Minibinder design against a bacterial PIN family toxin

The starting design was a 92-residue minibinder that lay with its first strand against a largely helical face of a putative bacterial toxin-antitoxin system toxin component of the PIN family. Nothing was tested in the lab, so all structures and effects on binding are model predictions.

Target: MHVVLGTNVVVSGILSPTGPPGRLLDLVMDETLQLVVESRILQDYLEVLLRPRFALPEAAVIRLVDNLEDLAIQVLADPWPHPLPDPDDAVFLATAKAGMALLAAGNIAHFPPALRGTIEVLKPRDLINRLDRDELA

Starting design: RRRRRYRILFYGISPSADGDRIYSENVFVRADDPDEKAEIKELLEEYVEEEEEEGEIEDGDVEIMKRGVKITLRSRSNDSEYFEEEIEEALE

Predicted starting complex, target first:
Amino acid sequence: MHVVLGTNVVVSGILSPTGPPGRLLDLVMDETLQLVVESRILQDYLEVLLRPRFALPEAAVIRLVDNLEDLAIQVLADPWPHPLPDPDDAVFLATAKAGMALLAAGNIAHFPPALRGTIEVLKPRDLINRLDRDELA
Amino acid sequence: RRRRRYRILFYGISPSADGDRIYSENVFVRADDPDEKAEIKELLEEYVEEEEEEGEIEDGDVEIMKRGVKITLRSRSNDSEYFEEEIEEALE
Repeated sequence: MHVVLGTNVVVSGILSPTGPPGRLLDLVMDETLQLVVESRILQDYLEVLLRPRFALPEAAVIRLVDNLEDLAIQVLADPWPHPLPDPDDAVFLATAKAGMALLAAGNIAHFPPALRGTIEVLKPRDLINRLDRDELA
Repeated sequence: RRRRRYRILFYGISPSADGDRIYSENVFVRADDPDEKAEIKELLEEYVEEEEEEGEIEDGDVEIMKRGVKITLRSRSNDSEYFEEEIEEALE
């Protein structure tokens, strides 16, 4: 299964590793989920994780983002054709389309159904629940 | 000449809540074979036990996953390269 991770999912997974976002990061490292990225997404991960309020060591953040880049399929995404409530979110939908992926995002309200085309957008908990049901099956 | 049997991925850091200056580091050791994963788990649990007794880490946890073994270390050190090297040596 191909997935794009919203930046807030990566941040939440690092800060609270035992919750659903942390479980998604585990599954990316385990390659049960195939991460899909684009260069601007990797840059956003780095920029946001380095914000002073998170108090994360810089060298460790750089290594994490390098590992995500190494695991991921990197795609070239066309511009998203719809304006979104936050224009910075467009790259996540465009990347998901280019990588034939779903988008895992914590704030699903940023991706209204009318503006996300055919891209499936799930909260981390809902994606984990889907994966757990499929594993048991 | 040594063989690297396992691919090791560092992927997590978190500061301690409450200002304890404890860092939680997650490392994933890639392996698909159940017998290899069991061997990795035993070696890493011995490493955790030794490091806890020496006071180098506060605690650690080792979990078998589908395609590898996850080790979580909680320590007062934020030197992830040091712990990655120590994990590589524990698996040799």

On that strand, binder Leu9 and Tyr11 packed around target Met29, while Phe10 and Ile13 lay against target Ala60. Neighboring strands and a loop met the target's acidic Asp26, Asp30 and Glu31, and the binder's second helix reached target Arg63. Every mutation below was made in the binder, starting from the running best.

Step 1. I13F/N26Y/F28G changed Ile13, which lay on target Pro57 and Ala60, Asn26, which grazed target Pro17, and Phe28, which covered target Met29 and Asp30. The variant was predicted to be a weaker binder than the starting design and was dropped. Phe13 kept the same partners and Tyr26 packed against Pro17, but Gly28 had no steady contact. Removing the ring over Met29 may have outweighed any gain.

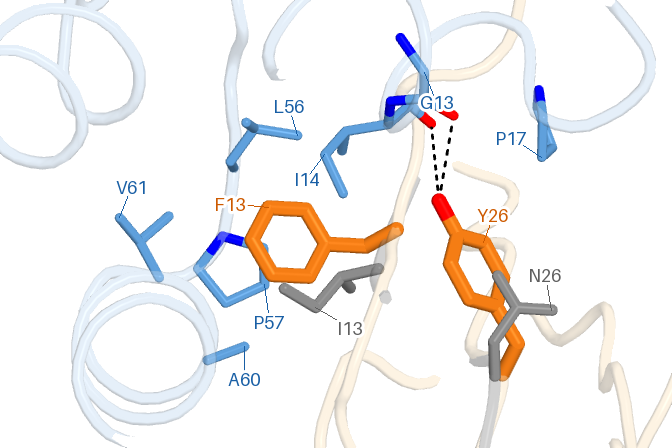
I13F and N26Y near target Pro17, Pro57 and Ala60, with old side chains in gray, new ones in orange and target residues in blue. The close-ups each come from a single predicted structure, whose polar contacts are dashed; some don't hold up in repeat predictions, and the text doesn't count them.

Step 2. L9Y/F10L/R30K altered Leu9, on target Met29 and Leu71, Phe10, on target Ala60 and Arg63, and Arg30, paired with target Glu31. Put simply, the mutations made the modelled binder stick more tightly, and all were carried forward. Tyr9 added packing on target Asn67 and Asp70 and hydrogen-bonded to the latter. Leu10 retained a backbone hydrogen bond to Asn67, while Lys30 kept the salt bridge and bonded to the Met29 backbone. Tyrosine plausibly suited a greasy patch with a polar rim, though its share was not isolated.

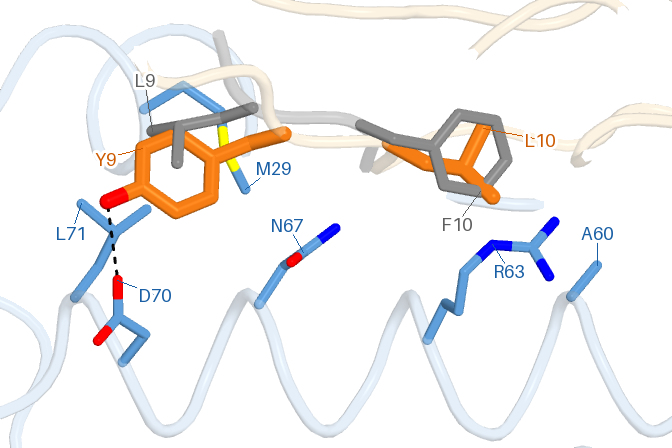
L9Y and F10L with target Met29, Ala60, Arg63, Asn67, Asp70 and Leu71.

Step 3. Y9R replaced the tyrosine spanning target Met29, Asn67, Asp70 and Leu71. With this mutation, the binder was expected to bind less strongly, so Tyr9 stayed. Arg9 formed a salt bridge with target Glu31 but left Asp70, and binder Lys30, Met65 and Lys66 lost contacts around target Met29 and Asp30. The new charge pair apparently could not make up for the ring and its hydroxyl.

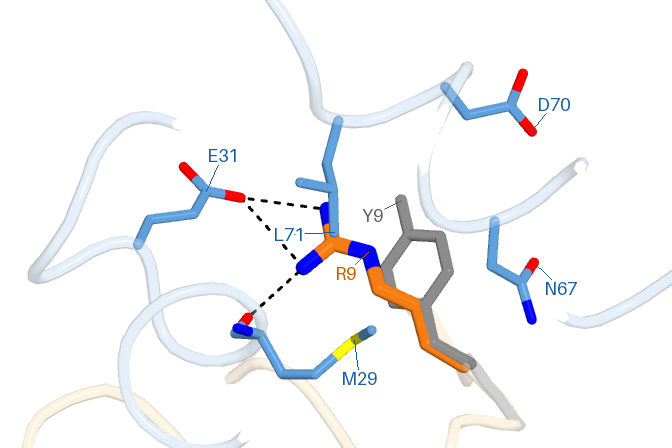
Y9R with target Met29, Glu31, Asn67, Asp70 and Leu71.

Step 4. G12K put a side chain on a first-strand glycine that had only brushed target Ile14 and Leu64. In simulations of the complex, the variant was predicted to bind more favorably, and it became the running best. Lys12 lay along target Pro17, Gly22 and Leu25, hydrogen-bonded to the Pro17 and Gly22 backbones, and formed a salt bridge with target Asp26. Lysine probably fitted because its long stem could pack while its amine reached backbone carbonyls and an acid.

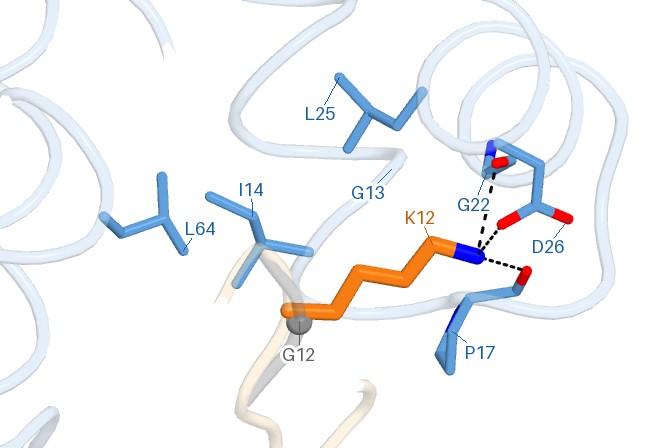
G12K with target Ile14, Pro17, Gly22, Leu25 and Asp26.

Step 5. K12F exchanged that lysine, with its bonds to target Pro17, Gly22 and Asp26, for an aromatic ring. The variant was predicted to be a far weaker binder than the running best and was discarded. Phe12 only skimmed target Ile14, and binder Tyr9 stopped packing on target Asp70. The site seemed to reward a flexible, charged donor rather than bulk.

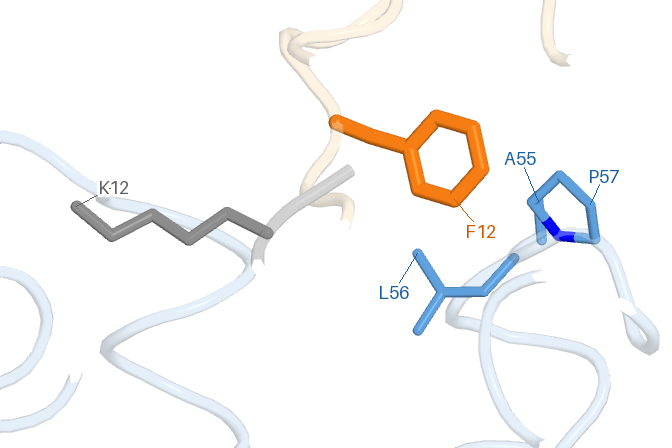
K12F near target Ala55, Leu56 and Pro57, with the old binder laid onto the new pose.

Step 6. K12V/I13L/S80N changed the same lysine, its neighbor Ile13, and Ser80, which grazed target Ala60 from the second helix. Together they made the modelled binder stick much less tightly, and none was kept. The binder shifted, with Val12 on target Leu56, Leu13 without a steady partner and Asn80 still marginal. Binder Tyr9 also left target Asn67 and Asp70. Losing the lysine's anchoring bonds was a likely contributor.

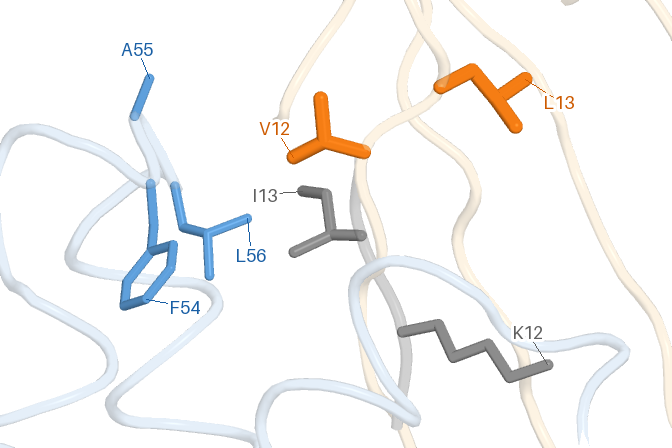
K12V and I13L near target Phe54, Ala55 and Leu56, with the old binder laid onto the new pose.

Step 7. Y11V/K66F/R67L replaced Tyr11, which packed on target Leu25, Asp26 and Met29 and hydrogen-bonded to Asp26. It also changed loop residues Lys66 and Arg67, both bonded through the backbone to target Asp30, with Arg67 also pairing with target Glu31. So mutated, the binder was expected to bind far less strongly and was set aside. No reliable placement emerged, so new contacts could not be read. Stripping polar groups that faced an acidic surface may have been responsible.

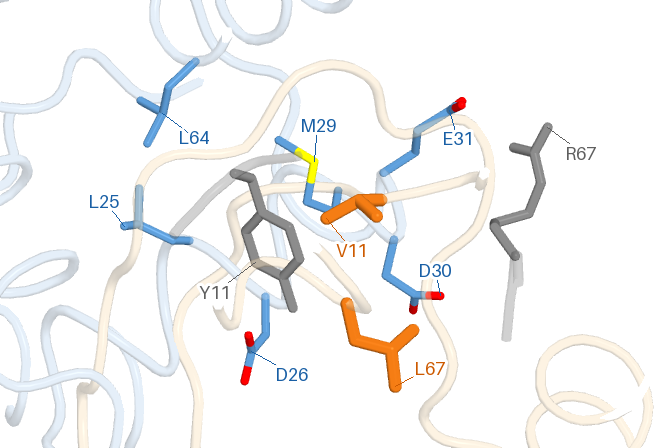
Y11V and R67L near target Leu25, Asp26, Met29, Asp30 and Glu31, with the variant laid onto the earlier design's pose.

Step 8. S14R/F28L/K66R changed Ser14, which rested on target Leu15, along with Phe28 over target Met29 and Asp30, and Lys66 at Asp30. In simulations, the variant was computed to bind much less favorably, and it was not retained. Leu28 kept its partners, but Arg14 had none and the binder shifted. Arg66 left Asp30 and paired with target Glu135, close to target Arg23, where like charges may have repelled.

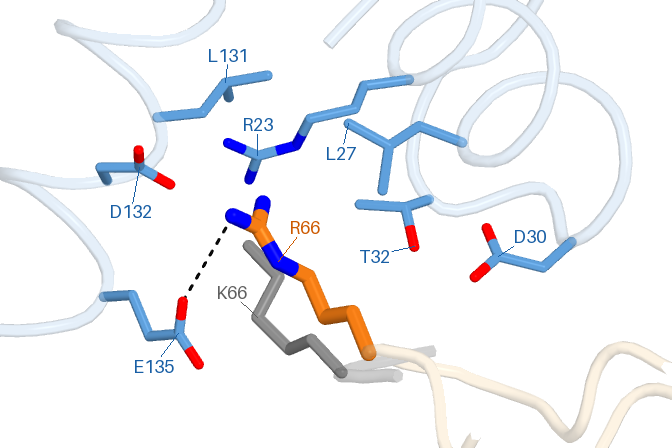
K66R near target Arg23, Asp30, Thr32 and Glu135, with the old binder laid onto the new pose.

Step 9. S14G/F28L/K66P revisited those positions, facing target Leu15, Met29 and Asp30. This variant was predicted to be a far weaker binder, leaving the running best unchanged. Gly14 lost Leu15, Leu28 again kept its partners, and Pro66 packed on target Leu27 without the bond to Asp30. Proline lacks a backbone NH and restricts a loop, which could have mattered. However, F28L was shared with the previous step and may have contributed to both results.

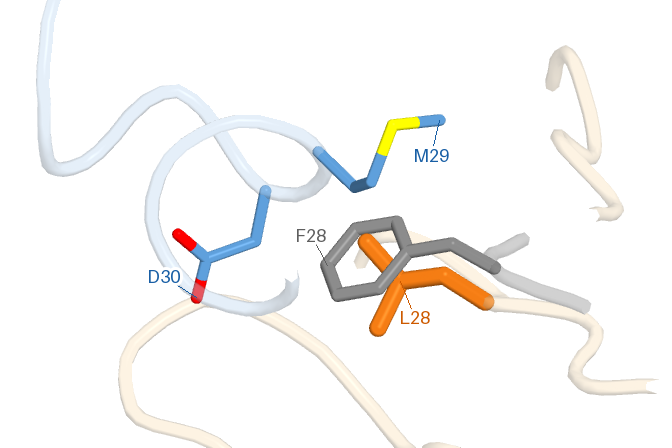
F28L with target Met29 and Asp30.

Step 10. E92A changed the binder's last residue, which had no steady contact with the target. The mutation made the modelled binder stick much less tightly and was dropped. Ala92 had no partner either, yet the binder moved and its Tyr9 lost target Asp70 and Leu71. Nothing at the mutated position explained this.

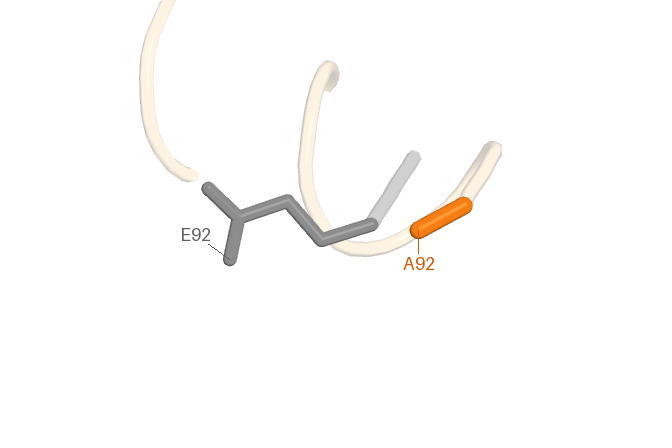
E92A, with no target residue close enough to be drawn.

Step 11. Y11G/R67K/E84M removed the ring lying on target Leu25, Asp26 and Met29, and changed Arg67 and Glu84, salt-bridged to target Glu31 and Arg63 respectively. With these mutations, the binder was expected to bind far less strongly, and they were discarded. Gly11 merely brushed target Ile14, neither Lys67 nor Met84 held a steady contact, and the binder slid. The gap left by Tyr11 was a plausible cause, though not a separable one.

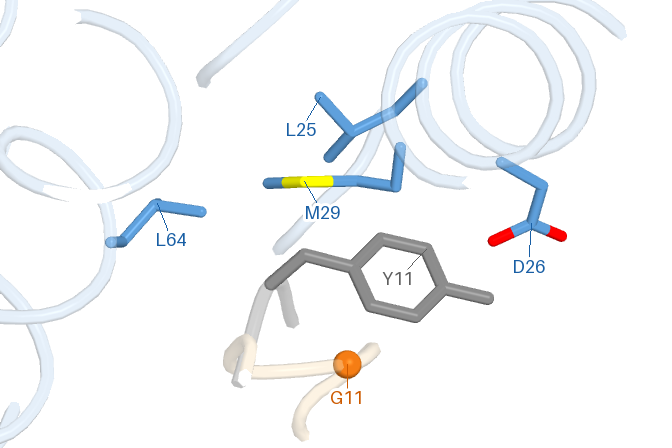
Y11G with target Leu25, Asp26, Met29 and Leu64.

Step 12. K12G/N26K/P34A took away the lysine bonded to target Pro17, Gly22 and Asp26. It also changed binder Asn26, which grazed target Asp26, and Pro34, away from the interface. In simulations, the variant was predicted to bind about as favorably as the running best, which stayed in place. Gly12 and Ala34 made little or no contact, but Lys26 reached from the second strand and recreated the backbone hydrogen bonds and salt bridge. The target apparently wanted an amine there, and either strand could supply it.

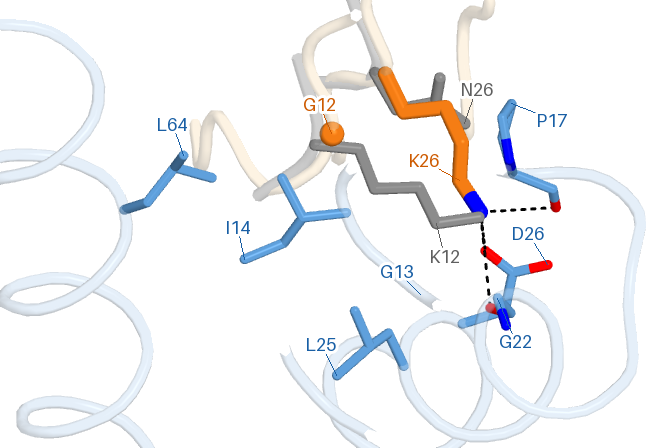
K12G and N26K with target Ile14, Pro17, Gly22, Leu25 and Asp26.

Step 13. F28Y/M65L/R67L altered Phe28, Met65 and Arg67, which surrounded target Asp30 and also touched target Met29, Asp26 and Glu31 respectively. The variant was predicted to be a far weaker binder and was not kept. Tyr28 hydrogen-bonded to Asp26, Leu65 kept its partners, and Leu67 held the backbone bond to Asp30 but lost Glu31. The binder shifted, taking its Tyr9 off target Asn67 and Asp70, which may have cost more than the new bond gave.

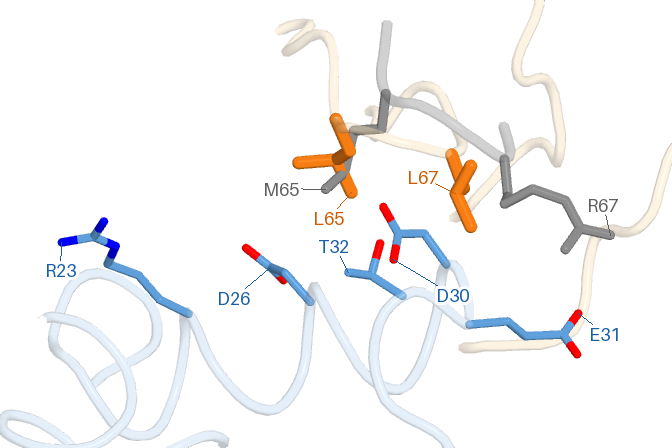
R67L and M65L with target Arg23, Asp26, Asp30, Glu31 and Thr32.

Step 14. R7K swapped one basic residue for another just before the first strand, where Arg7 had no steady partner. The modelled binder stuck to the target about as before, and Arg7 was retained. Lys7 also stayed clear of the target, as might be expected of a conservative change outside the interface.

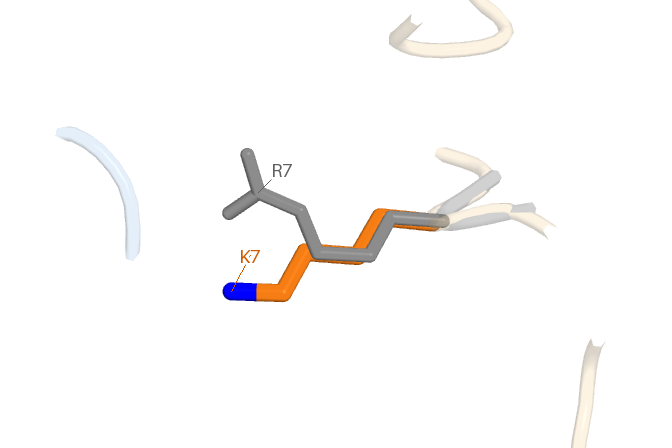
R7K, with no target residue near enough to be shown.

Step 15. M65W/R67T/E84L changed Met65, on target Asp26 and Asp30, Arg67, on Asp30 and target Glu31, and Glu84, paired with target Arg63. So mutated, the binder was expected to bind more strongly and became the running best. Trp65 covered the same acids, and Leu84 packed against Arg63. Thr67 hydrogen-bonded to the Asp30 side chain and the backbones of target Met29 and Asp30, while binder Leu10 traded target Ala60 for Arg63 and Leu64. Close hydrogen bonds and packing seemed to outweigh the lost salt bridges, although no mutation was tested alone.

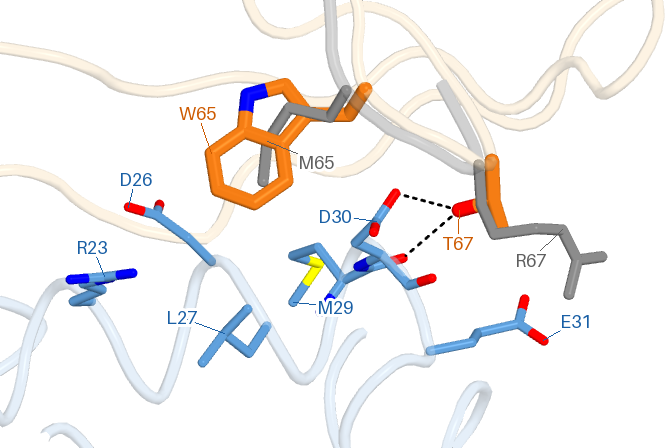
R67T and M65W with target Asp26, Met29, Asp30 and Glu31.

Step 16. Y23W enlarged second-strand Tyr23, which had touched target Pro57 at the start but no longer did so steadily. In simulations, the variant was computed to bind more favorably, and it was carried forward. Trp23 packed on Pro57, binder Ile13 settled on target Pro57 and Ala60, and binder Leu10 regained Ala60. The larger ring probably bridged the gap to the proline and steadied this end of the interface.

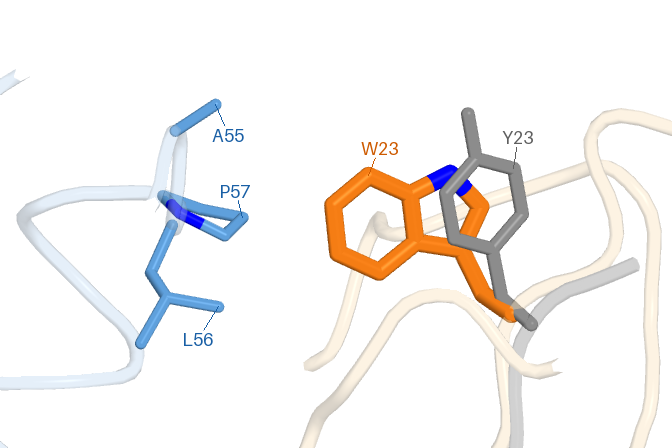
Y23W with target Ala55, Leu56 and Pro57.

Step 17. Y11N/F28W/N78I changed Tyr11 and Phe28, both against target Met29, and loop residue Asn78, on target Pro57. The variant was predicted to be a far weaker binder than the running best and was dropped. Trp28 added target Asp26 to its partners and Ile78 stayed on Pro57, but Asn11 only grazed target Leu64. Binder Leu10, Lys12 and Ile13 also lost contacts. Asparagine was probably too short to replace the tyrosine.

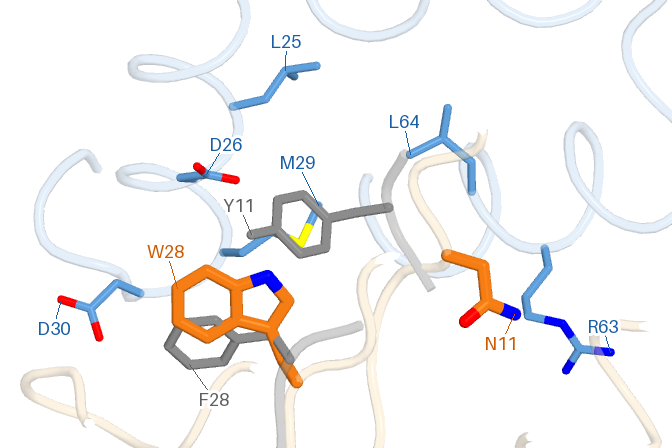
Y11N and F28W with target Leu25, Asp26, Met29, Asp30 and Leu64.

Step 18. Y11W/W65F/E81D altered Tyr11, hydrogen-bonded to target Asp26, Trp65, on Asp26 and target Asp30, and Glu81, paired with target Arg63. The mutations made the modelled binder stick less tightly, so the running best stood. Phe65 and Asp81 kept their partners. Trp11 bonded to the backbone of target Leu25 and spread onto target Val28, Asn67, Leu68 and Leu71, but left Asp26. Broader packing may not have repaid the loss of that acid.

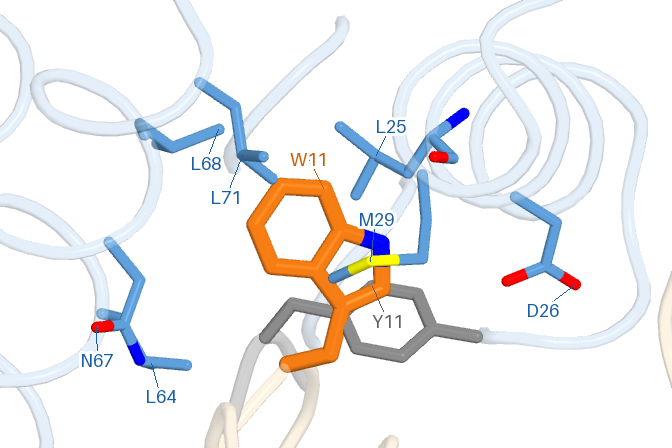
Y11W with target Leu25, Asp26, Met29, Asn67, Leu68 and Leu71.

The best design overall came from step 16 and carried L9Y/F10L/G12K/Y23W/R30K/M65W/R67T/E84L. It was predicted to bind far better than the start, with a confidently modelled interface.

Final design: RRRRRYRIYLYKISPSADGDRIWSENVFVKADDPDEKAEIKELLEEYVEEEEEEGEIEDGDVEIWKTGVKITLRSRSNDSEYFLEEIEEALE

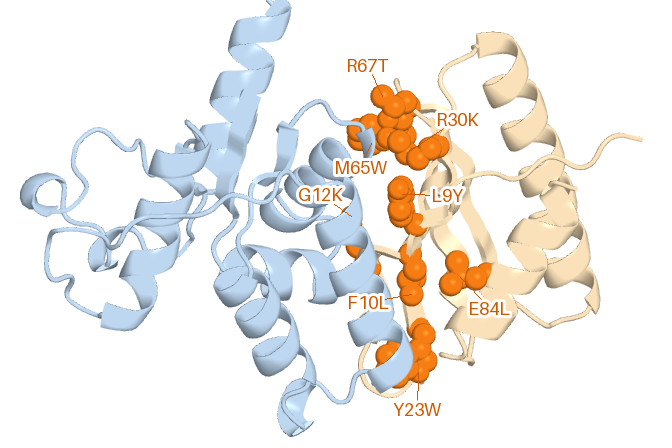
The whole final complex, with the target in pale blue, the binder in pale orange and side chains that differ from the start as orange spheres.

The predictions favored a binder whose first strand carried the interface. They preferred tyrosine at 9, between target Met29 and Asp70, and a lysine reaching target Asp26 and the Pro17 and Gly22 backbones, from position 12 or alternatively 26. Tyr11 and Phe28 around target Met29 were best left in place, though each was only ever changed alongside other residues. At the target's Pro57 and Ala60 end, the predictions favored Trp23, supported by aliphatic Leu10 and Ile13. Around target Asp30 they favored Trp65 and a loop able to hydrogen-bond through Lys66 and Thr67, in a set that also put Leu84 on target Arg63.

The predictions disfavored small residues at 11, hydrophobic replacements for Lys12, arginine at 9, and variants that broke the backbone bond from position 66 to target Asp30. New salt bridges alone did not ensure a predicted gain, and every variant that shifted the binder's placement fared far worse.